# Designing a minibinder against ribonuclease P protein

Our target is the ribonuclease P protein component from Chloroflexota.

Target sequence: MKRAFRLRQATDFSRVRRNGKSFPHPLVVLVALPNAEGTLRIGVSAGKAVGTAVVRNRAKRQLRASIDQLLPSLASGWDLIFLARGPIRDADFDQISTGVRSVLQRAGLLQRESAELNDRARLLH

Starting binder: QFEGLTEEERAAKEKELEGDAFDDFNEVFILVLAGLQHNTIVSLATLDQYSKDIDEIEAVINAHEKADHGFWAEEFPVTREMVAKARAMN

Every structure here is a computer model, and every effect on binding is an estimate that no experiment has checked.

## Trial 1: D23E, E27Y and Q49M

We make each set of swaps on the template, our best design so far, which for now is the starting binder. D23E, E27Y and Q49M together are predicted to weaken binding.

On the binder's first helix, D23 hydrogen-bonds to target S45 and forms a salt bridge with target K60, while E27 hydrogen-bonds to the target backbone at K48 and A49. Binder Q49, on the second helix, has no steady partner. The variant cannot be placed reliably, perhaps because lengthening one acid and removing the other upsets this polar network.

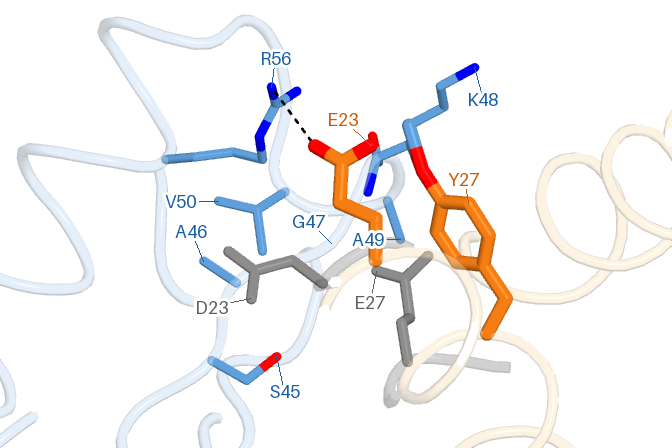
E27Y and D23E near target S45, K48 and A49, with old side chains in gray, new ones in orange and target residues in blue. Only one of the repeated predictions is pictured each time, with dashes for its possible hydrogen bonds; the discussion ignores those that don't recur across predictions.

## Trial 2: E27M, F29N and A34V

With E27M, F29N and A34V, predicted binding is reduced, and we keep the starting template.

No convincing arrangement emerges, so we reason from the old contacts. Methionine cannot reproduce binder E27's hydrogen bonds, and asparagine lacks the ring that binder F29 rests against target R17 and R18. Either loss could matter. Binder A34 only grazes target V29.

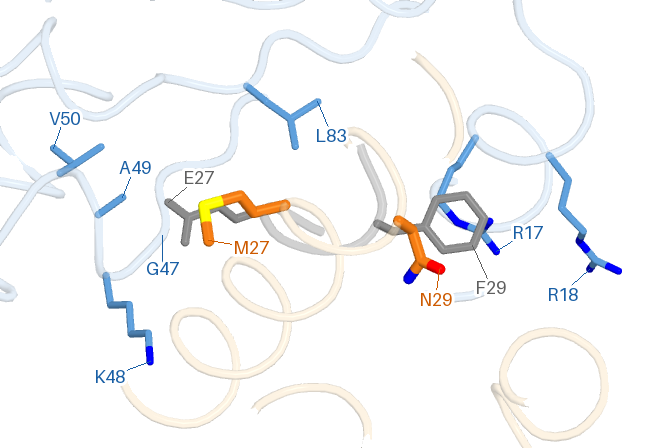
E27M and F29N beside target R17, R18, K48 and A49.

## Trial 3: D24I, N26L and E75Y

D24I, N26L and E75Y are predicted to strengthen binding greatly, and all three enter the template.

Binder position 24 gives up a salt bridge to target R56 and a hydrogen bond to the target K48 backbone, and leans on K48 instead. Position 26 trades hydrogen bonds with target R17 and S45 for packing against target F13. On the third helix, binder E75 has no steady contact, whereas Y75 lies against target A10 and F13 and hydrogen-bonds to the backbone of A10 and S14.

The binder shifts, bringing its F25 and F29 onto target F13 too. Burying that aromatic ring may explain the gain, though we cannot credit any single swap.

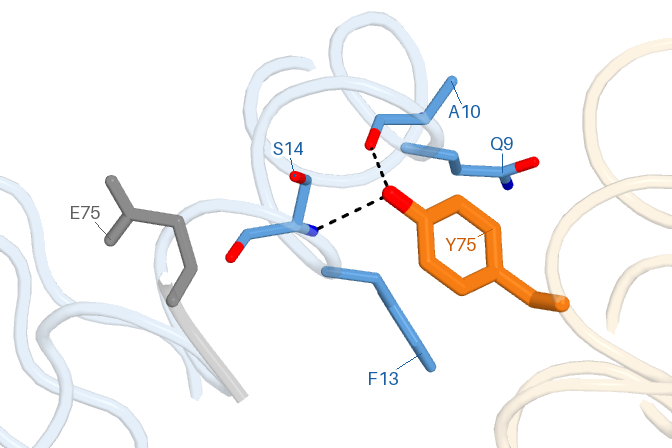
E75Y near target A10, F13 and S14, with the old binder superimposed on the new pose.

## Trial 4: L31Y, Q37E and D68A

Predicted binding is sharply reduced by L31Y, Q37E and D68A, so we leave them behind.

In the template, binder L31 touches target L83, Q37 hydrogen-bonds to target G20 and S22, and the loop residue D68 has no lasting contact. The variant's position is uncertain. Tyrosine may crowd the meeting of the two leucines, but the new charge at 37 is also a candidate.

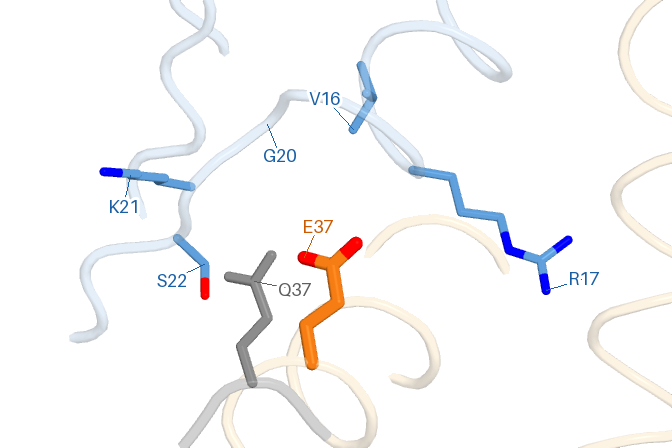
Q37E near target G20 and S22, with the variant overlaid on the template's pose.

## Trial 5: L26N, F29Y and Y75E

Next come L26N, F29Y and Y75E, which are predicted to stabilize the complex and become part of the template.

The binder shifts again. Its N26 leaves target F13 and recovers the hydrogen bonds to R17 and S45. Its Y29 lies against target R17 and R18, where phenylalanine touched F13, V16 and R17. Binder E75 gives up tyrosine's packing, but now hydrogen-bonds to target S14 and forms salt bridges with both arginines, a natural match for an acid.

Notice that two of these swaps are reversions. Only D24I and F29Y separate us from the start, so the predicted gain to this point belongs to that pair.

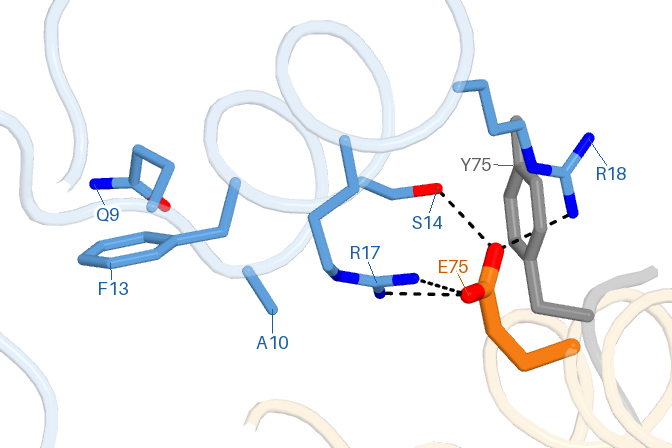
Y75E among target F13, S14, R17 and R18.

## Trial 6: Y29F, Q49E and E56N

Y29F, Q49E and E56N are predicted to destabilize the complex severely. The template stands.

Binder Q49 and E56 merely brush target K48, and Y29F removes only a hydroxyl from the ring beside target R17 and R18. Yet the model finds no dependable fit. The hydroxyl or the relocated charge may matter, but the contacts do not explain so large a loss.

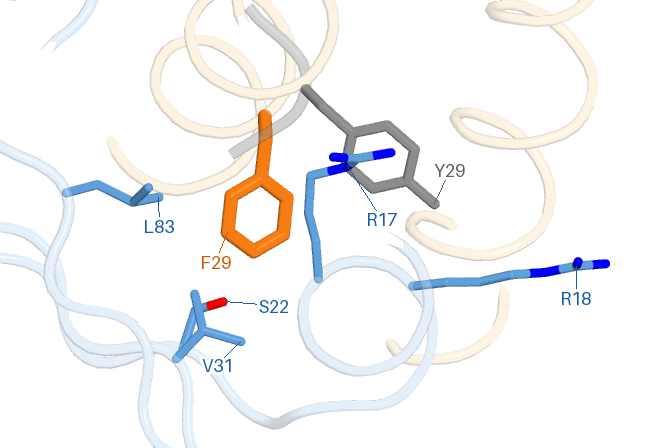
Y29F beside target R17 and R18.

## Trial 7: F71V, E74I and E75Y

When we make F71V, E74I and E75Y, predicted binding is greatly reduced, and we discard them.

All three sit on the binder's third helix. F71 covers target A10, T11 and S14, E74 hydrogen-bonds through its backbone to target R18, and E75 pairs with the target's arginines. Losing both ring and charges plausibly explains why the variant has no clear placement. Y75 was part of a predicted gain in trial 3, so its effect may depend on its neighbors.

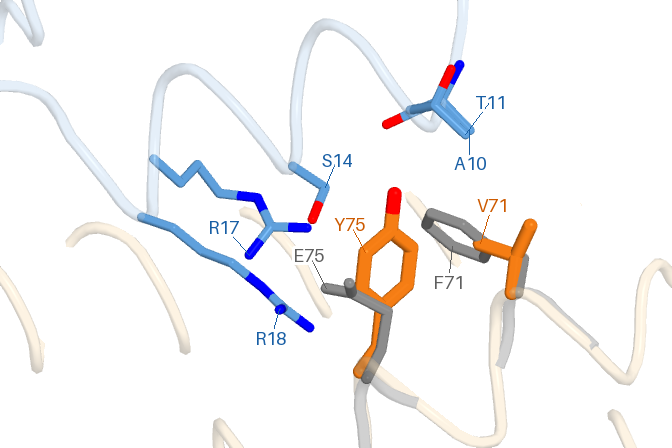
E75Y and F71V near target A10, S14, R17 and R18, with the variant overlaid on the template's pose.

## Trial 8: D23A, E27M and L33H

The swaps D23A, E27M and L33H are predicted to weaken binding substantially and are not kept.

They remove binder D23's charge opposite target K60 and binder E27's hydrogen bonds to the target backbone. They also put a polar ring where binder L33 meets hydrophobic target V31. Without a trustworthy structure, we cannot divide the blame.

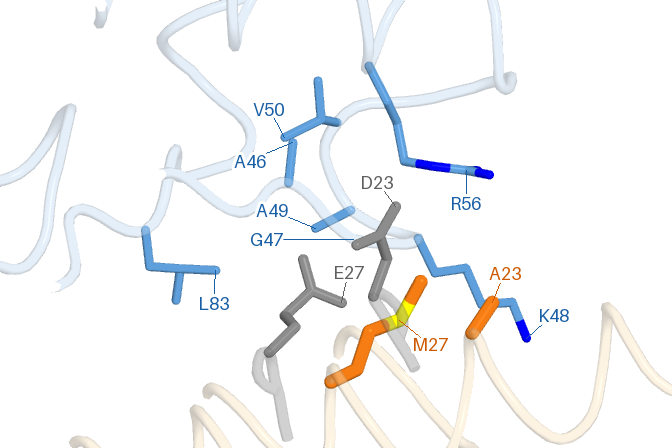
E27M and D23A near target G47, K48 and A49, with the variant overlaid on the template's pose.

## Trial 9: E18L, I24N and G35A

Predicted binding is improved by E18L, I24N and G35A, giving us a new template.

Binder N24 still rests against target K48, as isoleucine did, and its amide adds a hydrogen bond to that residue's backbone. Meanwhile binder E27 loses its own bond there, and binder D23 regains one to target S45. Binder positions 18 and 35 make no steady contact before or after, although alanine generally supports a helix better than glycine. The gain could come from the interface, the fold or both.

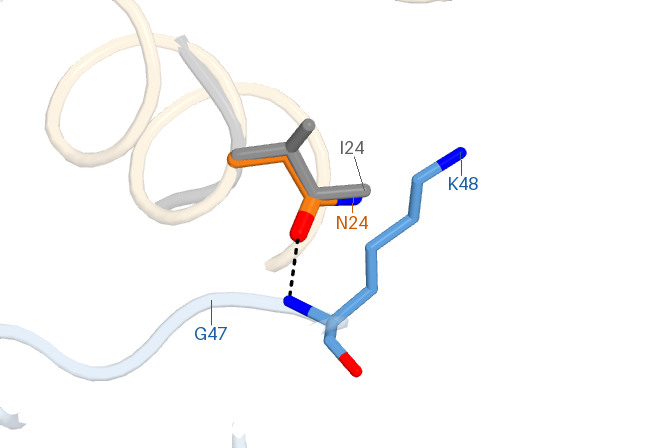
I24N beside target G47 and K48.

## Trial 10: F25V, L31F and E56L

Together, F25V, L31F and E56L are predicted to destabilize the complex markedly, so the template holds.

Valine shrinks the binder side chain lying on target R17, phenylalanine enlarges the one against target L83 and R85, and leucine cannot keep binder E56's salt bridge to target K48. Any of these might leave the binder without a well-defined seat.

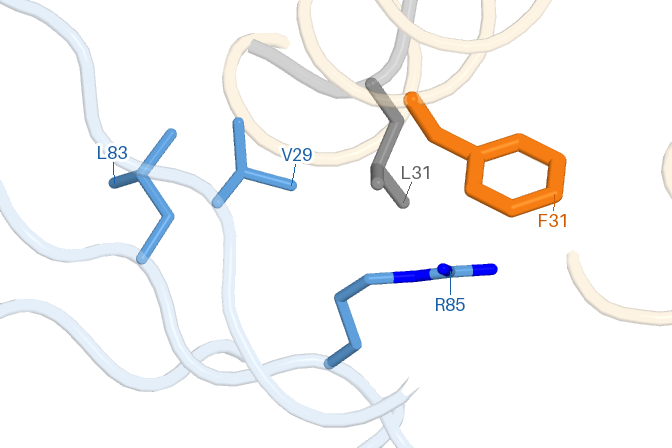
L31F near target V29, L83 and R85.

## Trial 11: Q1H, N24D and T79I

After Q1H, N24D and T79I, predicted binding is essentially unchanged, and we retain the template.

Binder D24 keeps the hydrogen bond to the target K48 backbone and gains a salt bridge with target R56. However, binder D20 loses its bridge to the same arginine, so one acid may simply replace another. Binder positions 1 and 79 still have no steady partners.

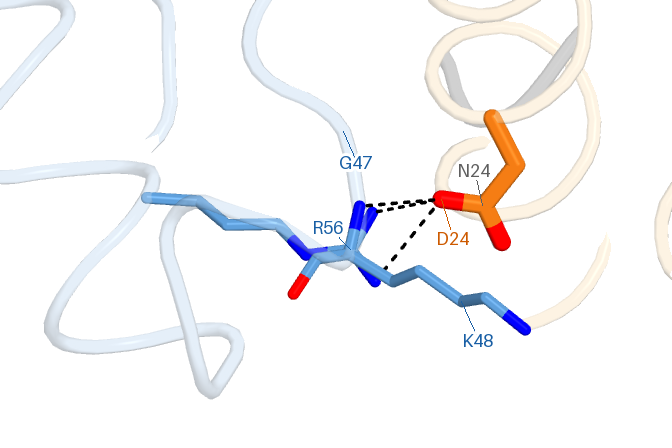
N24D with target G47, K48 and R56.

## Trial 12: F25L, L33M and Q37E

F25L, L33M and Q37E leave predicted binding about the same and are not carried forward.

Binder position 25 nearly loses touch with target R17, while the longer M33 keeps target V31 and also reaches R17, K21 and S22. Binder E37 retains the hydrogen bonds to target S22 but loses the one to G20. Gains and losses may cancel. Because Q37E is tolerated here, L31Y becomes the likelier culprit in trial 4, though the templates differ.

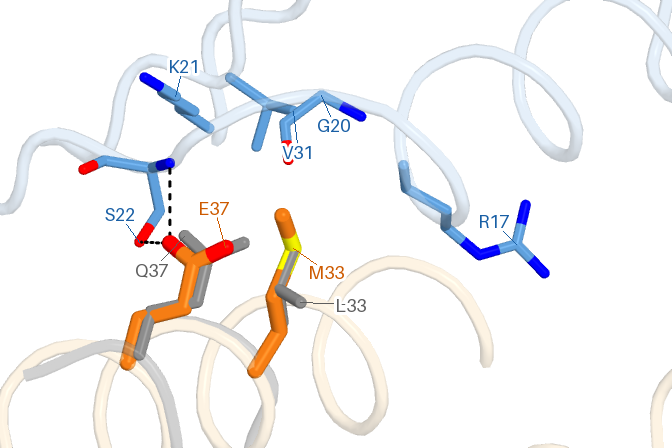
L33M and Q37E near target R17, G20, S22 and V31.

## Trial 13: F25A, N26Y and E27Y

Now we try F25A, N26Y and E27Y. They are predicted to weaken binding drastically, and we set them aside.

Alanine removes the binder's ring at 25 from target R17. Bulky tyrosines replace binder N26, which bonds to target R17 and S45, and binder E27, which bonds to the target A49 backbone. The modeled fit is unreliable, possibly because these polar sites cannot accommodate large rings.

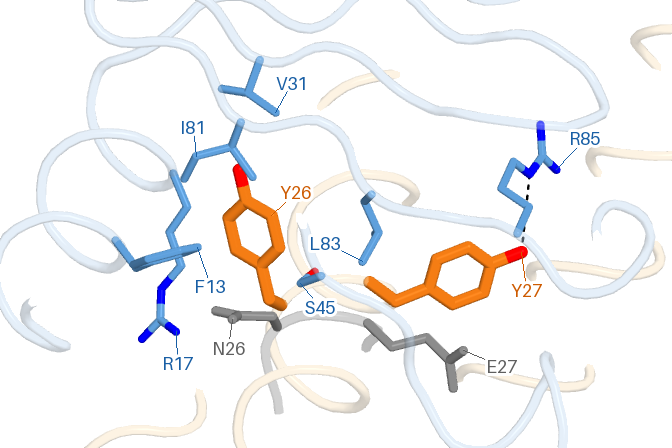
E27Y and N26Y near target F13, R17, S45 and L83.

## Trial 14: Q37V, E56W and E75Q

For Q37V, E56W and E75Q, predicted binding is heavily reduced. We stay with the template.

Each binder helix loses something polar: hydrogen bonding to target G20 and S22 at position 37, the charge facing target K48 at 56, and the charge facing target R17 and R18 at 75. That combined loss may be why no clear binding mode appears.

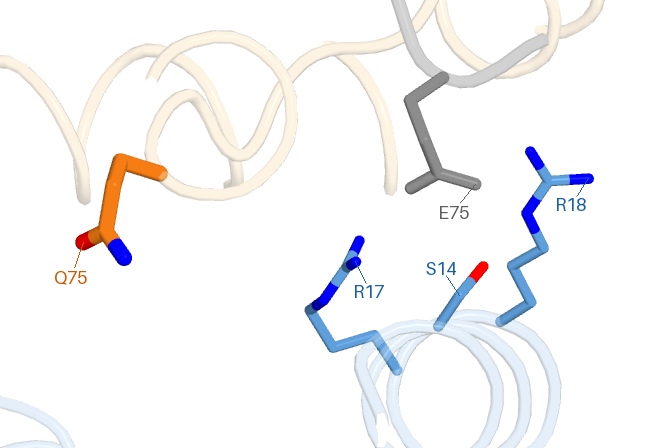
E75Q near target S14, R17 and R18, with the variant overlaid on the template's pose.

## Trial 15: L31K, Q37H and F71Y

L31K, Q37H and F71Y are predicted to destabilize the complex strongly, and none is kept.

Lysine brings a positive charge to the binder site facing target L83 and the already positive R85. Histidine may miss binder Q37's hydrogen bonds, and tyrosine adds a hydroxyl where binder F71 meets target A10, T11 and S14. These remain possible causes, since the variant's placement is unresolved.

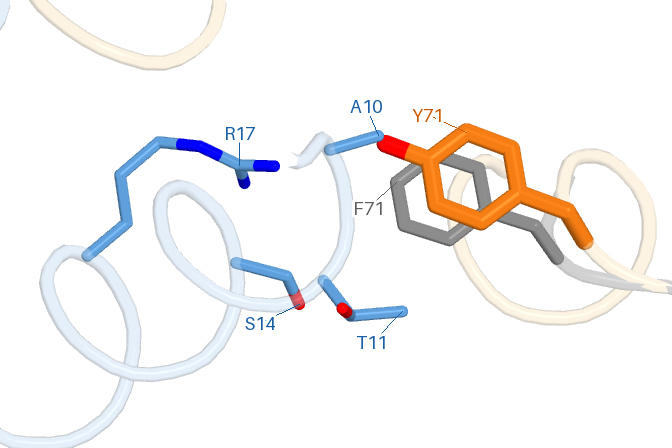
F71Y near target A10, T11 and S14, with the variant overlaid on the template's pose.

## Trial 16: D20S, Q37R and E74R

With D20S, Q37R and E74R, predicted binding is reduced, and the template stays.

Binder position 20 goes from a salt bridge to a hydrogen bond with target R56. Binder R37 loses target S22 and bonds to the backbone of R18 and G20, while binder R74 loses its link to target R18. Some packing against target V31, L83 and R85 also disappears, despite new contacts elsewhere. Added positive charge probably suits this basic surface poorly.

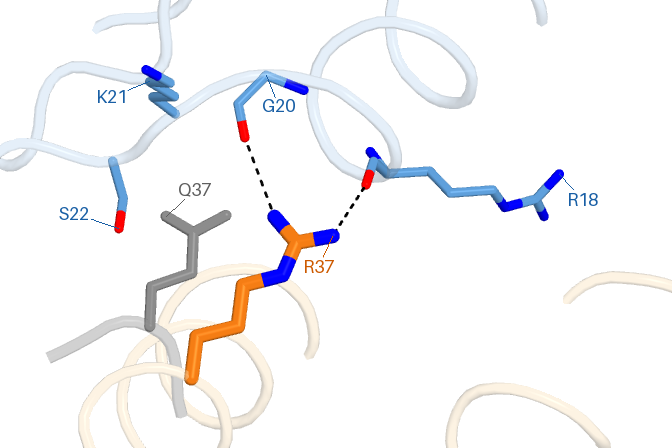
Q37R near target R18, G20 and S22.

## The design with E18L, D24N, F29Y and G35A

The best design is the template from trial 9, with predicted binding greatly improved over the start and a confidently modeled interface.

Final binder: QFEGLTEEERAAKEKELLGDAFDNFNEVYILVLAALQHNTIVSLATLDQYSKDIDEIEAVINAHEKADHGFWAEEFPVTREMVAKARAMN

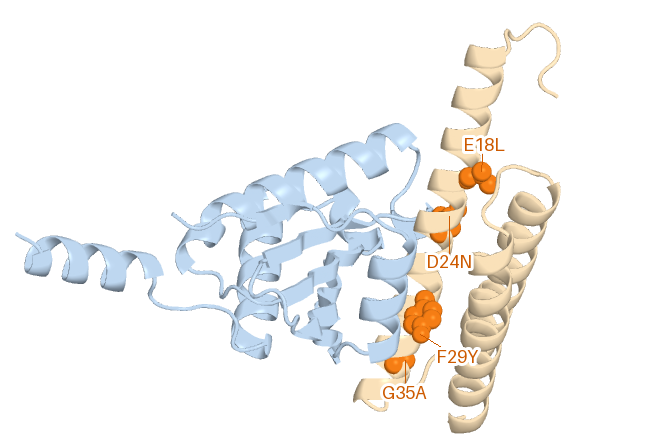
The whole final complex, with the target in pale blue, the binder in pale orange and side chains that differ from the start as orange spheres.

So what does this target want? The predictions favor acids facing its basic residues: binder D20 at target R56, D23 at K60, D53 and E56 at K48, and E75 at R17 and R18. They also favor hydrogen bonders along the binder's first helix: asparagine or aspartate at 24, N26, E27, and glutamine or glutamate at 37, which shares target S22 with binder H38.

For packing, the favored design sets binder I30, L31 and L33 against the target's V29, V31 and L83 patch, with methionine apparently tolerated at 33. Aromatic binder residues F22, F25, Y29 and F71 cover the target helix from A10 to R17.

The predictions argue against adding positive charge, replacing binder E27 or F71, or putting an aromatic ring at binder position 31. Because the swaps always come in groups, these are patterns across trials, and no single preference is established on its own.